# Designing a minibinder against a DUF1934 protein

Our target is a DUF1934 domain-containing protein from Ligilactobacillus.

Target sequence: MTSQNEIPVKIHVETVHRQDGQKEEYAEDFDGRLIEIGETVYLRYEEELPENEHATVTFKIAGDEEVQLTRKLEHQKLHLTFKPGKRIPSRYQTPYGNIPVATFAGRMETVLEDDPRAGKLEIDYRLYNGDSLLGDYKIRLQFTA

Starting binder: NEEDKEIIKEIFSILSRAEPYGFGPLPIFFKSDEEIKKFAKKHGLDPEEFLKDYKRFIEILLQ

Backbone model:
């Protein structure tokens, strides 16, 4: 019997963004949710942004082969797909139109543990608009039930 | 061209510093010209010049 479980988790997210000699760092803890369907794991949390804006962030983890990141706000949606060592076209929907973007994940690691349920996700990737490199990114995410 | 690339670098850097939750290229999208000018003033930028540059930045990204 395949069941859909949804449980609360603590999520810690760190990101590093490097562009043109500049480095921006981000780290925050969230109360989020873990949803498991078969072997696929979904992590979902809400970001509180300035001026009463909210973002819903979802990481879909399909084993070691594919991770999808969706960040949705009222009028925009970023959808990034990561596959180790591959350049993947992705989508960035905005009020101005769809911006073509692509990722190249040079390193991707997932670890999932039981008893207690916990895990980590590490992705080092480059983000492109056409042939233009927009930046180098590192995502470091940990969660615990 | 080189001028377009410089616009992308400059504007993207300004926006990324204003919203460090950057998983993507555009941390902030504005809903109106007034919001763009307000952001420029808040960050010590010329409102009319930034408005022009921001609109060009969006135009380039959509190509």
């Amino acid at each position: 019997m395949t069941s859909q479980n949804e449980i609360p988790v603590k999520i810690h997210v760190e990101t590093v963004h490097r562009q043109d000699g500049q480095k921006e760092e981000y780290a925050e803890d969230f109360d989020g949710r873990l949803i498991e369907i078969g072997e696929t794991v979904y992590l979902r949390y809400e970001e509180e942004l300035p001026e009463n804006e909210h973002a819903t962030v979802t990481f879909k983890i399909a084993g070691d082969e594919e991770v999808q990141l969706t960040r949705k706000l009222e009028h925009q949606k970023l959808h990034l797909t990561f596959k180790p060592g591959k350049r993947i076209p992705s989508r960035y929907q905005t009020p101005y139109g769809n911006i073509p973007v692509a990722t190249f994940a040079g390193r991707m690691e997932t670890v999932l543990e039981d008893d207690p349920r916990a895990g980590k996700l590490e992705i080092d990737y480059r983000l492109y608009n056409g042939d233009s490199l927009l930046g180098d990114y590192k995502i470091r995410l940990q969660f615990t039930a | 061209n080189e001028e377009d690339k410089e616009i992308i670098k400059e504007i993207f850097s300004i926006l990324s510093r204003a919203e460090p939750y950057g998983f993507g290229p555009l941390p902030i999208f504005f809903k109106s010209d007034e919001e763009i000018k307000k952001f420029a003033k808040k960050h010590g930028l010329d409102p009319e010049e930034f408005l022009k540059d921001y609109k060009r930045f969006i135009e380039i990204l959509l190509q």

Every structure and outcome here is a model's prediction, plausible but untested by experiment.

## Ile60→Val and Leu61→Tyr

We begin with two replacements in the binder's third helix, and the variant ranks far worse. Leu61 originally rests against target Ile99 and Asn129, while Ile60 only grazes Asn129. Tyrosine may fit poorly there, but the model cannot place this variant reliably, so we have no new contacts to inspect. The starting design remains our incumbent, the best so far.

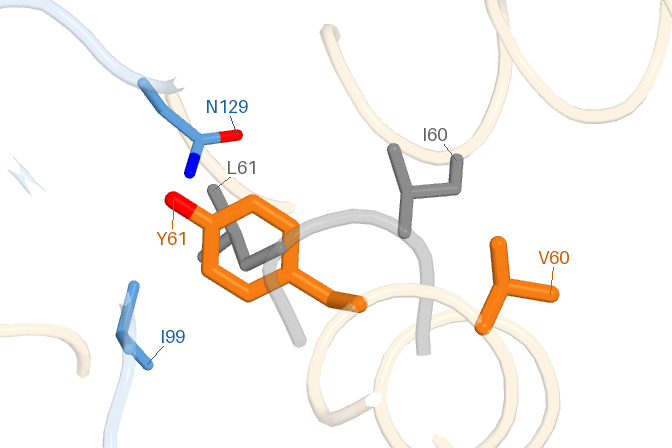
Leu61→Tyr and Ile60→Val near target Ile99 and Asn129, with old side chains gray, new ones orange and target residues blue. Only one of the repeated predictions is pictured each time, with dashes for its possible hydrogen bonds; only those that persist from model to model count as bonds in the text.

## Pro27→Ile and Lys31→Met

These loop replacements are predicted to be harmless, with little change in rank. Ile27 makes backbone hydrogen bonds to target Gln76 and Tyr92, while Met31 stays peripheral. Elsewhere, binder Phe12 loses contact with target His17 and Gln19, so gains and losses may cancel. We keep the incumbent.

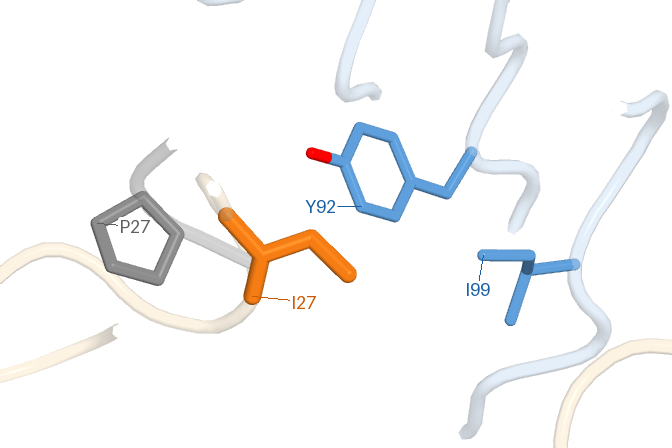
Pro27→Ile beside target Tyr92 and Ile99.

## Arg17→Pro, Phe29→Trp and Leu61→Ser

The calculation strongly disfavors this trio, and we drop it. In the incumbent, Arg17 leans on target Glu24, Phe29 nestles among residues including target Tyr92 and Ile99, and Leu61 also covers Ile99. Proline could disrupt the first helix, and serine gives up hydrophobic surface, but without a dependable pose these are guesses.

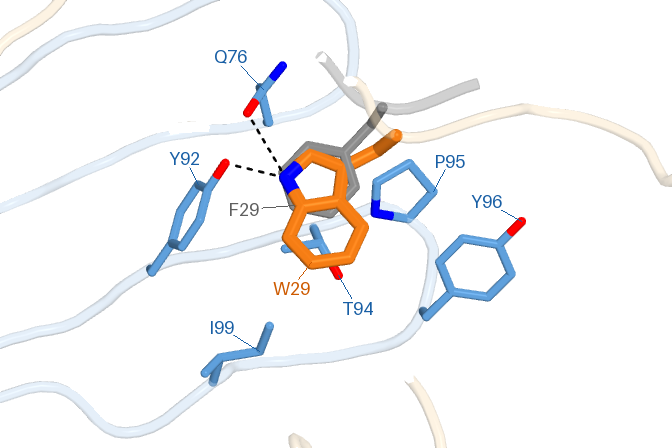
Phe29→Trp among target Gln76, Tyr92, Thr94, Tyr96 and Ile99.

## Phe12→Trp and Leu26→Pro

Tryptophan in the first helix with proline in the loop ranks better. Phe12 lies against target His17, Gln19 and Leu134. Trp12 covers target Leu127 and Leu134 and hydrogen-bonds to Tyr137. Notice the chemistry: an indole offers both a hydrophobic face and a donor that phenylalanine lacks.

At position 26, packing against target Tyr92 gives way to a backbone hydrogen bond, and proline may stiffen the loop. Either replacement could be responsible, and both enter the new incumbent.

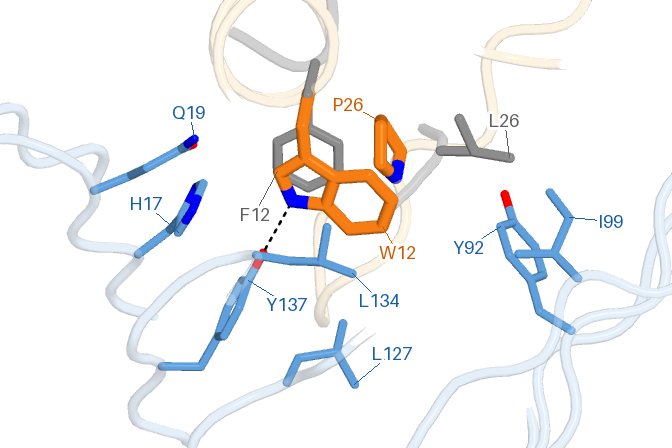
Phe12→Trp and Leu26→Pro with target His17, Gln19, Tyr92, Leu127, Leu134 and Tyr137.

## Lys5→Arg, Ile58→Ala and Leu61→Tyr

With these helix replacements, the design ranks far lower. Lys5 is marginal to the interface, but Ile58 supports target Tyr96, and Leu61 meets target Ile99 and Asn129. No trustworthy pose emerges, as with the earlier Tyr61 variant. That casts suspicion on tyrosine, although alanine could also cost packing. The incumbent stands.

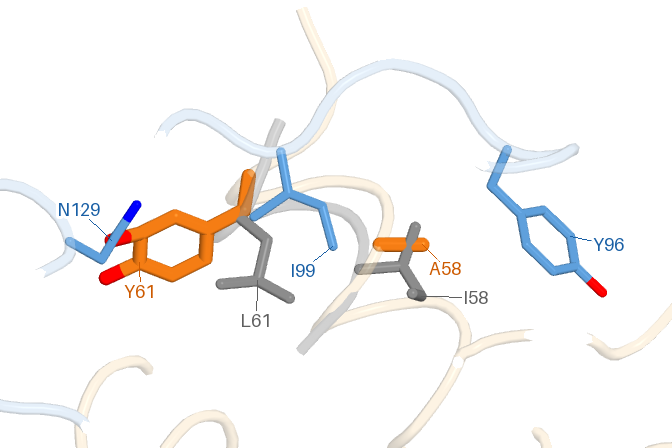
Leu61→Tyr and Ile58→Ala near target Tyr96, Ile99 and Asn129.

## Arg17→Leu, Phe29→Ser and Leu62→Phe

This combination is predicted to be very harmful. Leu17 still meets target Glu24, and Phe62 spreads along the target from Tyr96 to Ile99. Ser29, however, trades the ring's broad packing around target Tyr92 and Thr94 for a hydrogen bond to Gln76. Binder Tyr54 also lets go of target Tyr96. Lost aromatic packing is a plausible cause, and we keep none of this.

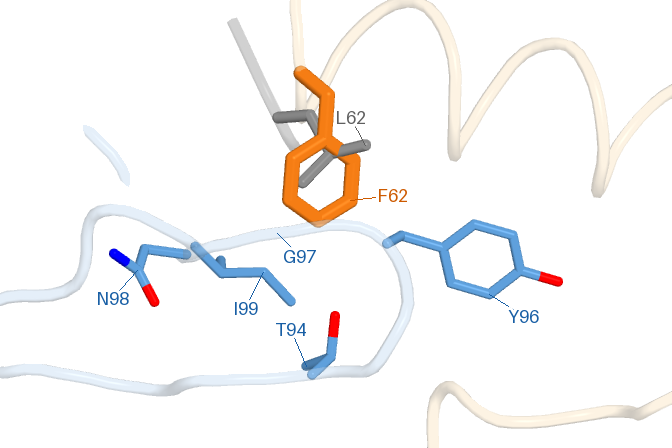
Leu62→Phe beside target Tyr96, Gly97, Asn98 and Ile99.

## Lys9→Arg, Tyr21→Trp and Leu61→Trp

Here we have three larger side chains, and a lower rank. Arg9, in the first helix, loses lysine's salt bridge to target Asp20. Loop position 21 moves from target Tyr26 and Leu49 to Glu47 and Arg71. Trp61 extends its reach to target Val101 and Leu134, yet that extra coverage apparently cannot offset the other changes. We stay with the incumbent.

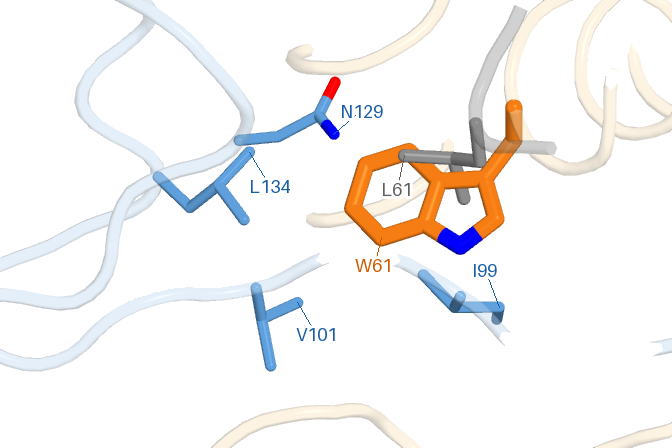
Leu61→Trp among target Ile99, Val101, Asn129 and Leu134.

## Phe30→Tyr and Leu61→Asp

This pair ranks much worse and is set aside. Loop position 30 loses its backbone hydrogen bond to target Tyr96. Asp61 gives up leucine's hold on target Ile99 and Asn129 and finds no lasting partner. A short, charged side chain is probably a poor cover for an isoleucine.

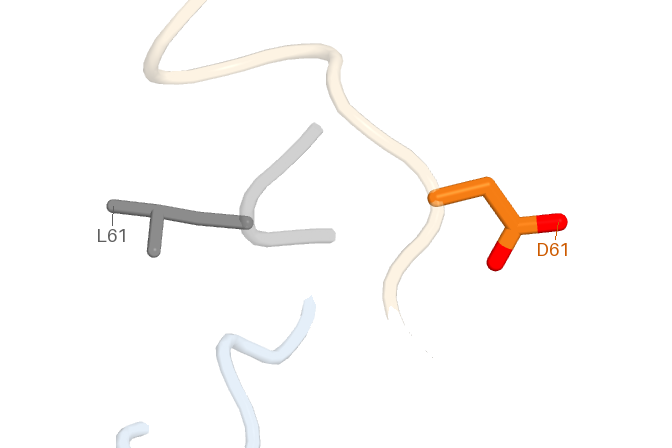
Leu61→Asp, with the old binder overlaid on the new pose and no target residue near enough to draw.

## Trp12→Phe, Pro25→Phe and Asp53→Tyr

The calculation disfavors these three aromatic replacements. Phe25 keeps proline's partners and adds target Val101 and Leu134, while position 53 stays off the interface. Phe12 loses both the packing against target Leu127 and the hydrogen bond to Tyr137. That fits a useful role for the indole without isolating it. The incumbent is unchanged.

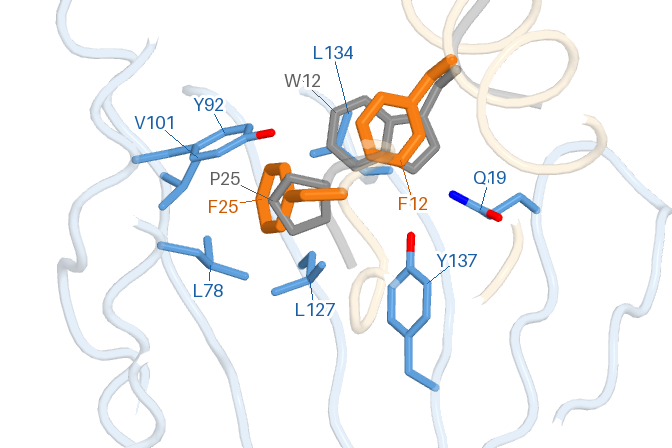
Pro25→Phe and Trp12→Phe with target Leu78, Tyr92, Val101, Leu127, Leu134 and Tyr137.

## Lys5→Glu and Ile58→Leu

Together, these are predicted to be harmful, so neither is kept. Their own contacts hardly explain why: position 5 remains peripheral, and Leu58 meets target Tyr96 as isoleucine does. Binder Tyr54 does lose its hydrogen bond to that tyrosine, suggesting an indirect effect along the third helix.

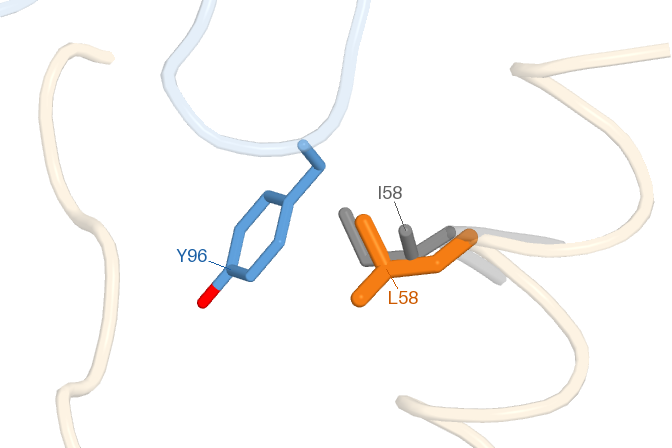
Ile58→Leu next to target Tyr96.

## Phe23→Arg, Pro25→Leu and Ser32→Asp

This set of loop replacements ranks far higher, and the binder shifts on the target. Phe23 occupies a largely hydrophobic pocket that includes target Thr15, Phe59, Leu69 and Ile139. Arg23 instead forms salt bridges with target Glu28 and Glu47 and a hydrogen bond with Tyr26. Those acids may compensate for the nearby positive charge of target Arg71.

Meanwhile, position 25 leaves target Leu78, Tyr92 and Leu127 for Thr15, Arg71 and Ile139, taking over part of phenylalanine's old site. Asp32 merely brushes target Tyr96. The loop seems to gain a polar network while retaining hydrophobic cover, though we cannot separate the contributions. All three go into the new incumbent.

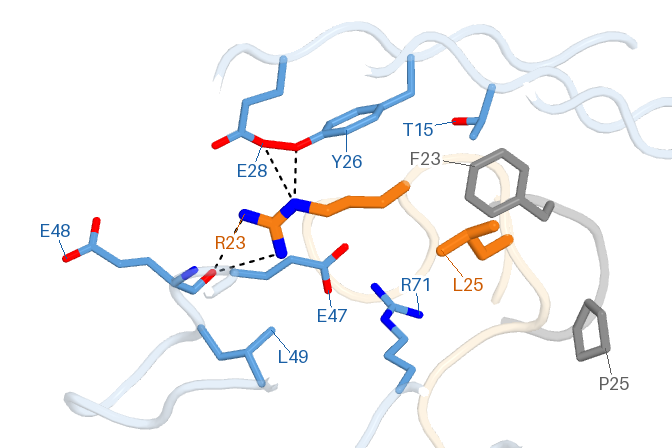
Phe23→Arg and Pro25→Leu near target Thr15, Tyr26, Glu28, Glu47 and Arg71, with the old binder overlaid on the new pose.

## Trp12→Phe, Glu19→Gln and Arg23→Phe

Two restored phenylalanines and a glutamine are strongly disfavored by the calculation. The pose moves again, with Phe23 back in the hydrophobic pocket and arginine's salt bridges gone. Phe12 loses the bond to target Tyr137, while position 19 has little contact either way. This is consistent with Arg23 and Trp12 mattering, and the incumbent stays.

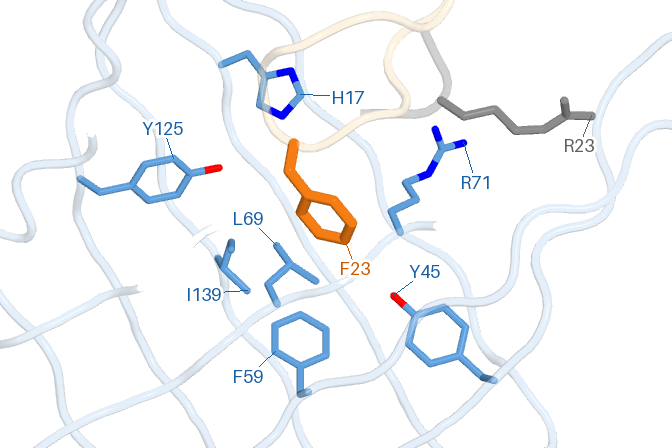
Arg23→Phe near target Phe59, Leu69, Arg71 and Ile139, with the old binder superposed on the new pose.

## Leu25→Phe and Phe29→Thr

Adding one ring to the loop and removing another ranks worse. Phe25 reaches target Phe59 and Leu69 but leaves Arg71. Thr29 adds a hydrogen bond to target Gln76 and still meets Tyr92 and Thr94, but loses Ile99. Threonine may be too small for that patch, or Phe25 awkwardly large. We adopt neither.

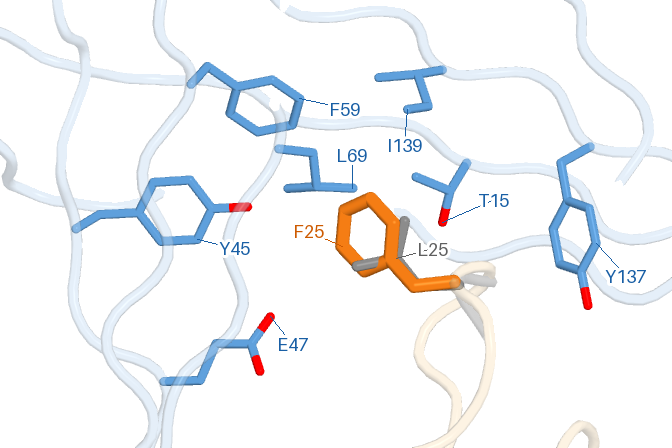
Leu25→Phe among target Thr15, Phe59, Leu69 and Ile139.

## Pro20→Gly and Lys38→Arg

These replacements are predicted to be helpful and give us a new incumbent. Gly20 surrenders most of proline's packing against target Leu49 and Pro50, while Arg38, in the second helix, preserves the salt bridge to target Glu51. Neither contact explains a gain. Perhaps glycine lets the loop settle, since binder Arg23 now also reaches target Leu49.

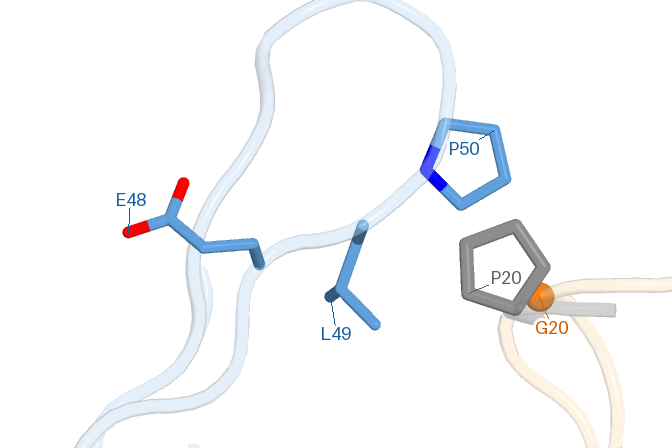
Pro20→Gly beside target Glu48, Leu49 and Pro50.

## Gly24→Asn, Ile28→Leu and Phe29→Asp

This loop variant ranks far lower, and its pose changes. Asn24 hydrogen-bonds to target Arg71, where glycine has only glancing contacts. Position 28 moves from target Leu49 and Leu73 to Tyr92, Thr94 and Tyr96. Asp29 leaves the ring's old patch and lands near target Glu53, where like charges probably repel. The incumbent holds.

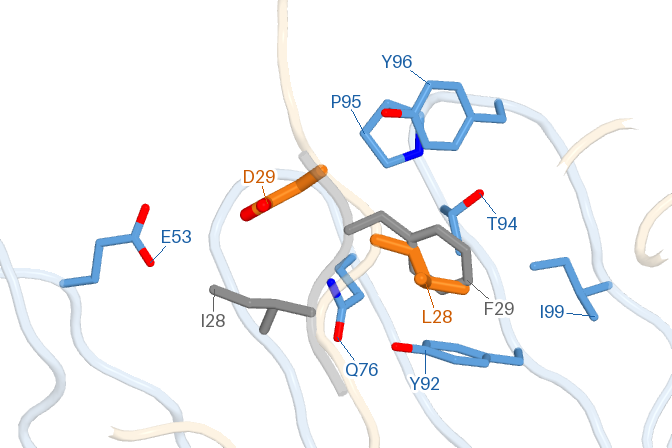
Ile28→Leu and Phe29→Asp near target Glu53, Tyr92, Thr94 and Tyr96, with the old binder overlaid on the new pose.

## Asp33→Glu, Ile36→Met and Lys55→Thr

The calculation is essentially indifferent to these helix replacements. Positions 33 and 36 lose faint contact with target Tyr96, and Thr55 gives up lysine's packing there. Binder Phe30 and Leu62 pick up contacts with that same tyrosine, possibly compensating. Nothing is carried forward.

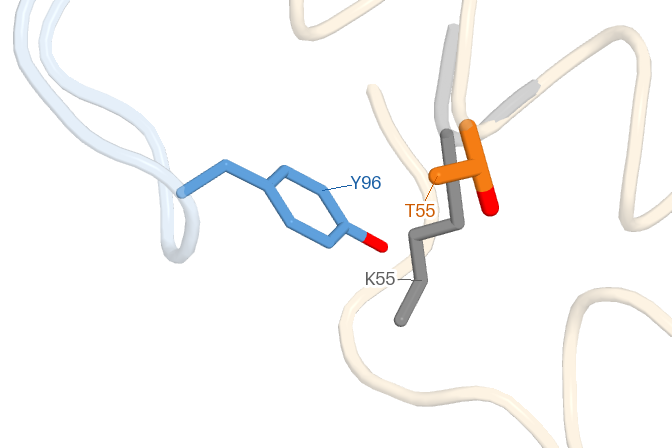
Lys55→Thr with target Tyr96.

## Gly24→Val and Phe30→Arg

Valine and arginine at these loop positions are predicted to be very harmful. Both make more contact than their predecessors: Val24 sits against target Thr15 and Leu69, and Arg30 forms a backbone hydrogen bond with target Tyr96. But binder Lys9, Trp12 and Arg23 lose hydrogen bonds to target Gln19, Leu134 and Tyr26, respectively. Glycine may permit a loop shape that larger residues disturb. We retain the incumbent.

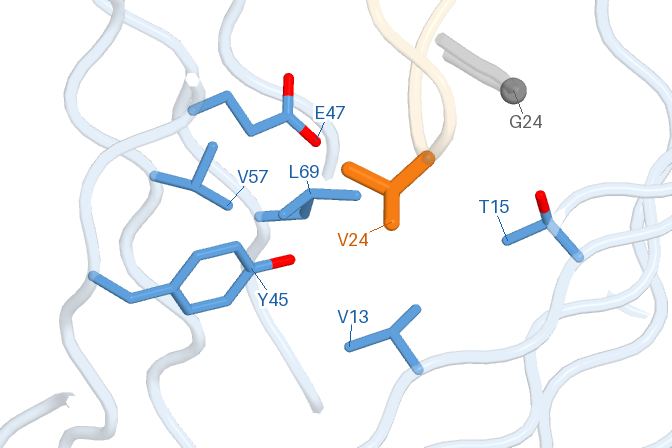
Gly24→Val near target Val13, Thr15, Val57 and Leu69, with the old binder superposed on the new pose.

## Glu35→His and Leu62→Ser

This pair ranks about level with the incumbent, which stays. His35 removes a negative charge beside target Glu51, while Ser62 gives up leucine's packing along target Gly97, Asn98 and Ile99. Relief of repulsion may balance lost packing, or both effects may be small.

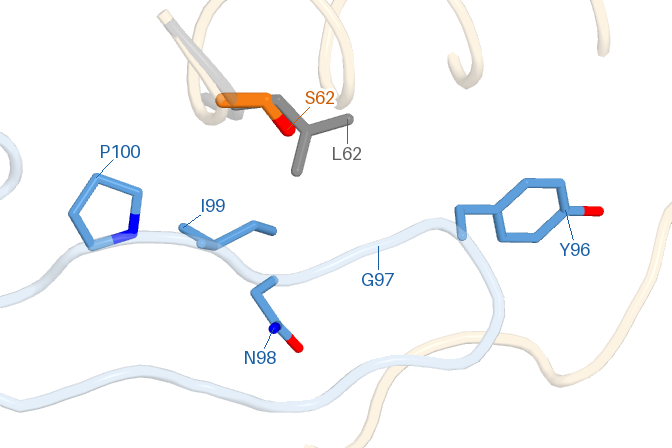
Leu62→Ser alongside target Tyr96 through Pro100.

## Ile28→Val and Phe30→Ile

These hydrophobic loop replacements are predicted to be harmless, with no clear gain. The shorter Val28 keeps target Leu73 but loses Leu49. Ile30 makes a backbone hydrogen bond to target Tyr96, which Phe30 only skims. Both positions seem to tolerate this modest trade, and the incumbent remains.

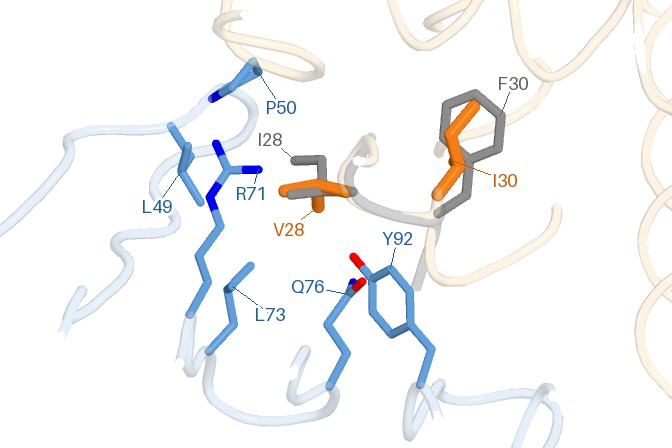
Ile28→Val and Phe30→Ile with target Leu49, Arg71, Leu73, Gln76 and Tyr92.

## The replacements carried forward

The best design overall carries Phe12→Trp, Pro20→Gly, Phe23→Arg, Pro25→Leu, Leu26→Pro, Ser32→Asp and Lys38→Arg. It ranks far better than the start, and the model is confident in its interface.

Final sequence: NEEDKEIIKEIWSILSRAEGYGRGLPPIFFKDDEEIKRFAKKHGLDPEEFLKDYKRFIEILLQ

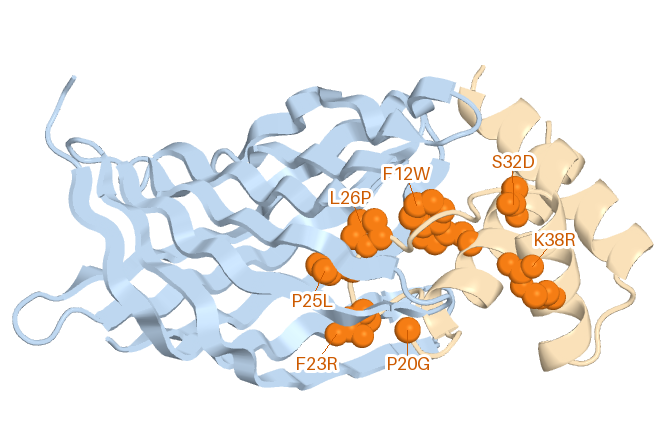
The final complex, with the target pale blue, the binder pale orange and side chains that differ from the start as orange spheres.

## What this target wants from a binder

The predictions favor a loop that serves both charged and hydrophobic surfaces. They favor arginine at binder position 23, facing target Glu28 and Glu47, together with leucine at 25 against target Thr15 and Ile139. Binder Pro26 covers target Leu78 and Leu127, and binder Phe29 covers target Tyr92, Thr94 and Ile99. Glycines at binder positions 20 and 24 may help that loop fit.

On the helices, the favored design offers Trp12 to target Leu127, Leu134 and Tyr137, combining packing with a hydrogen bond. Its Lys9 and Arg38 supply positive charges for target Asp20 and Glu51. Its Tyr54 and Ile58 pack against target Tyr96, and its Leu61 against target Ile99.

The predictions disfavor every variant that replaces binder Gly24, Phe29, Ile58 or Leu61, and those that restore Phe12. Aspartate looks especially unsuitable at 29 and 61, and extra bulk is no dependable remedy. Since no replacement comes alone, take these as preferences inferred from combinations.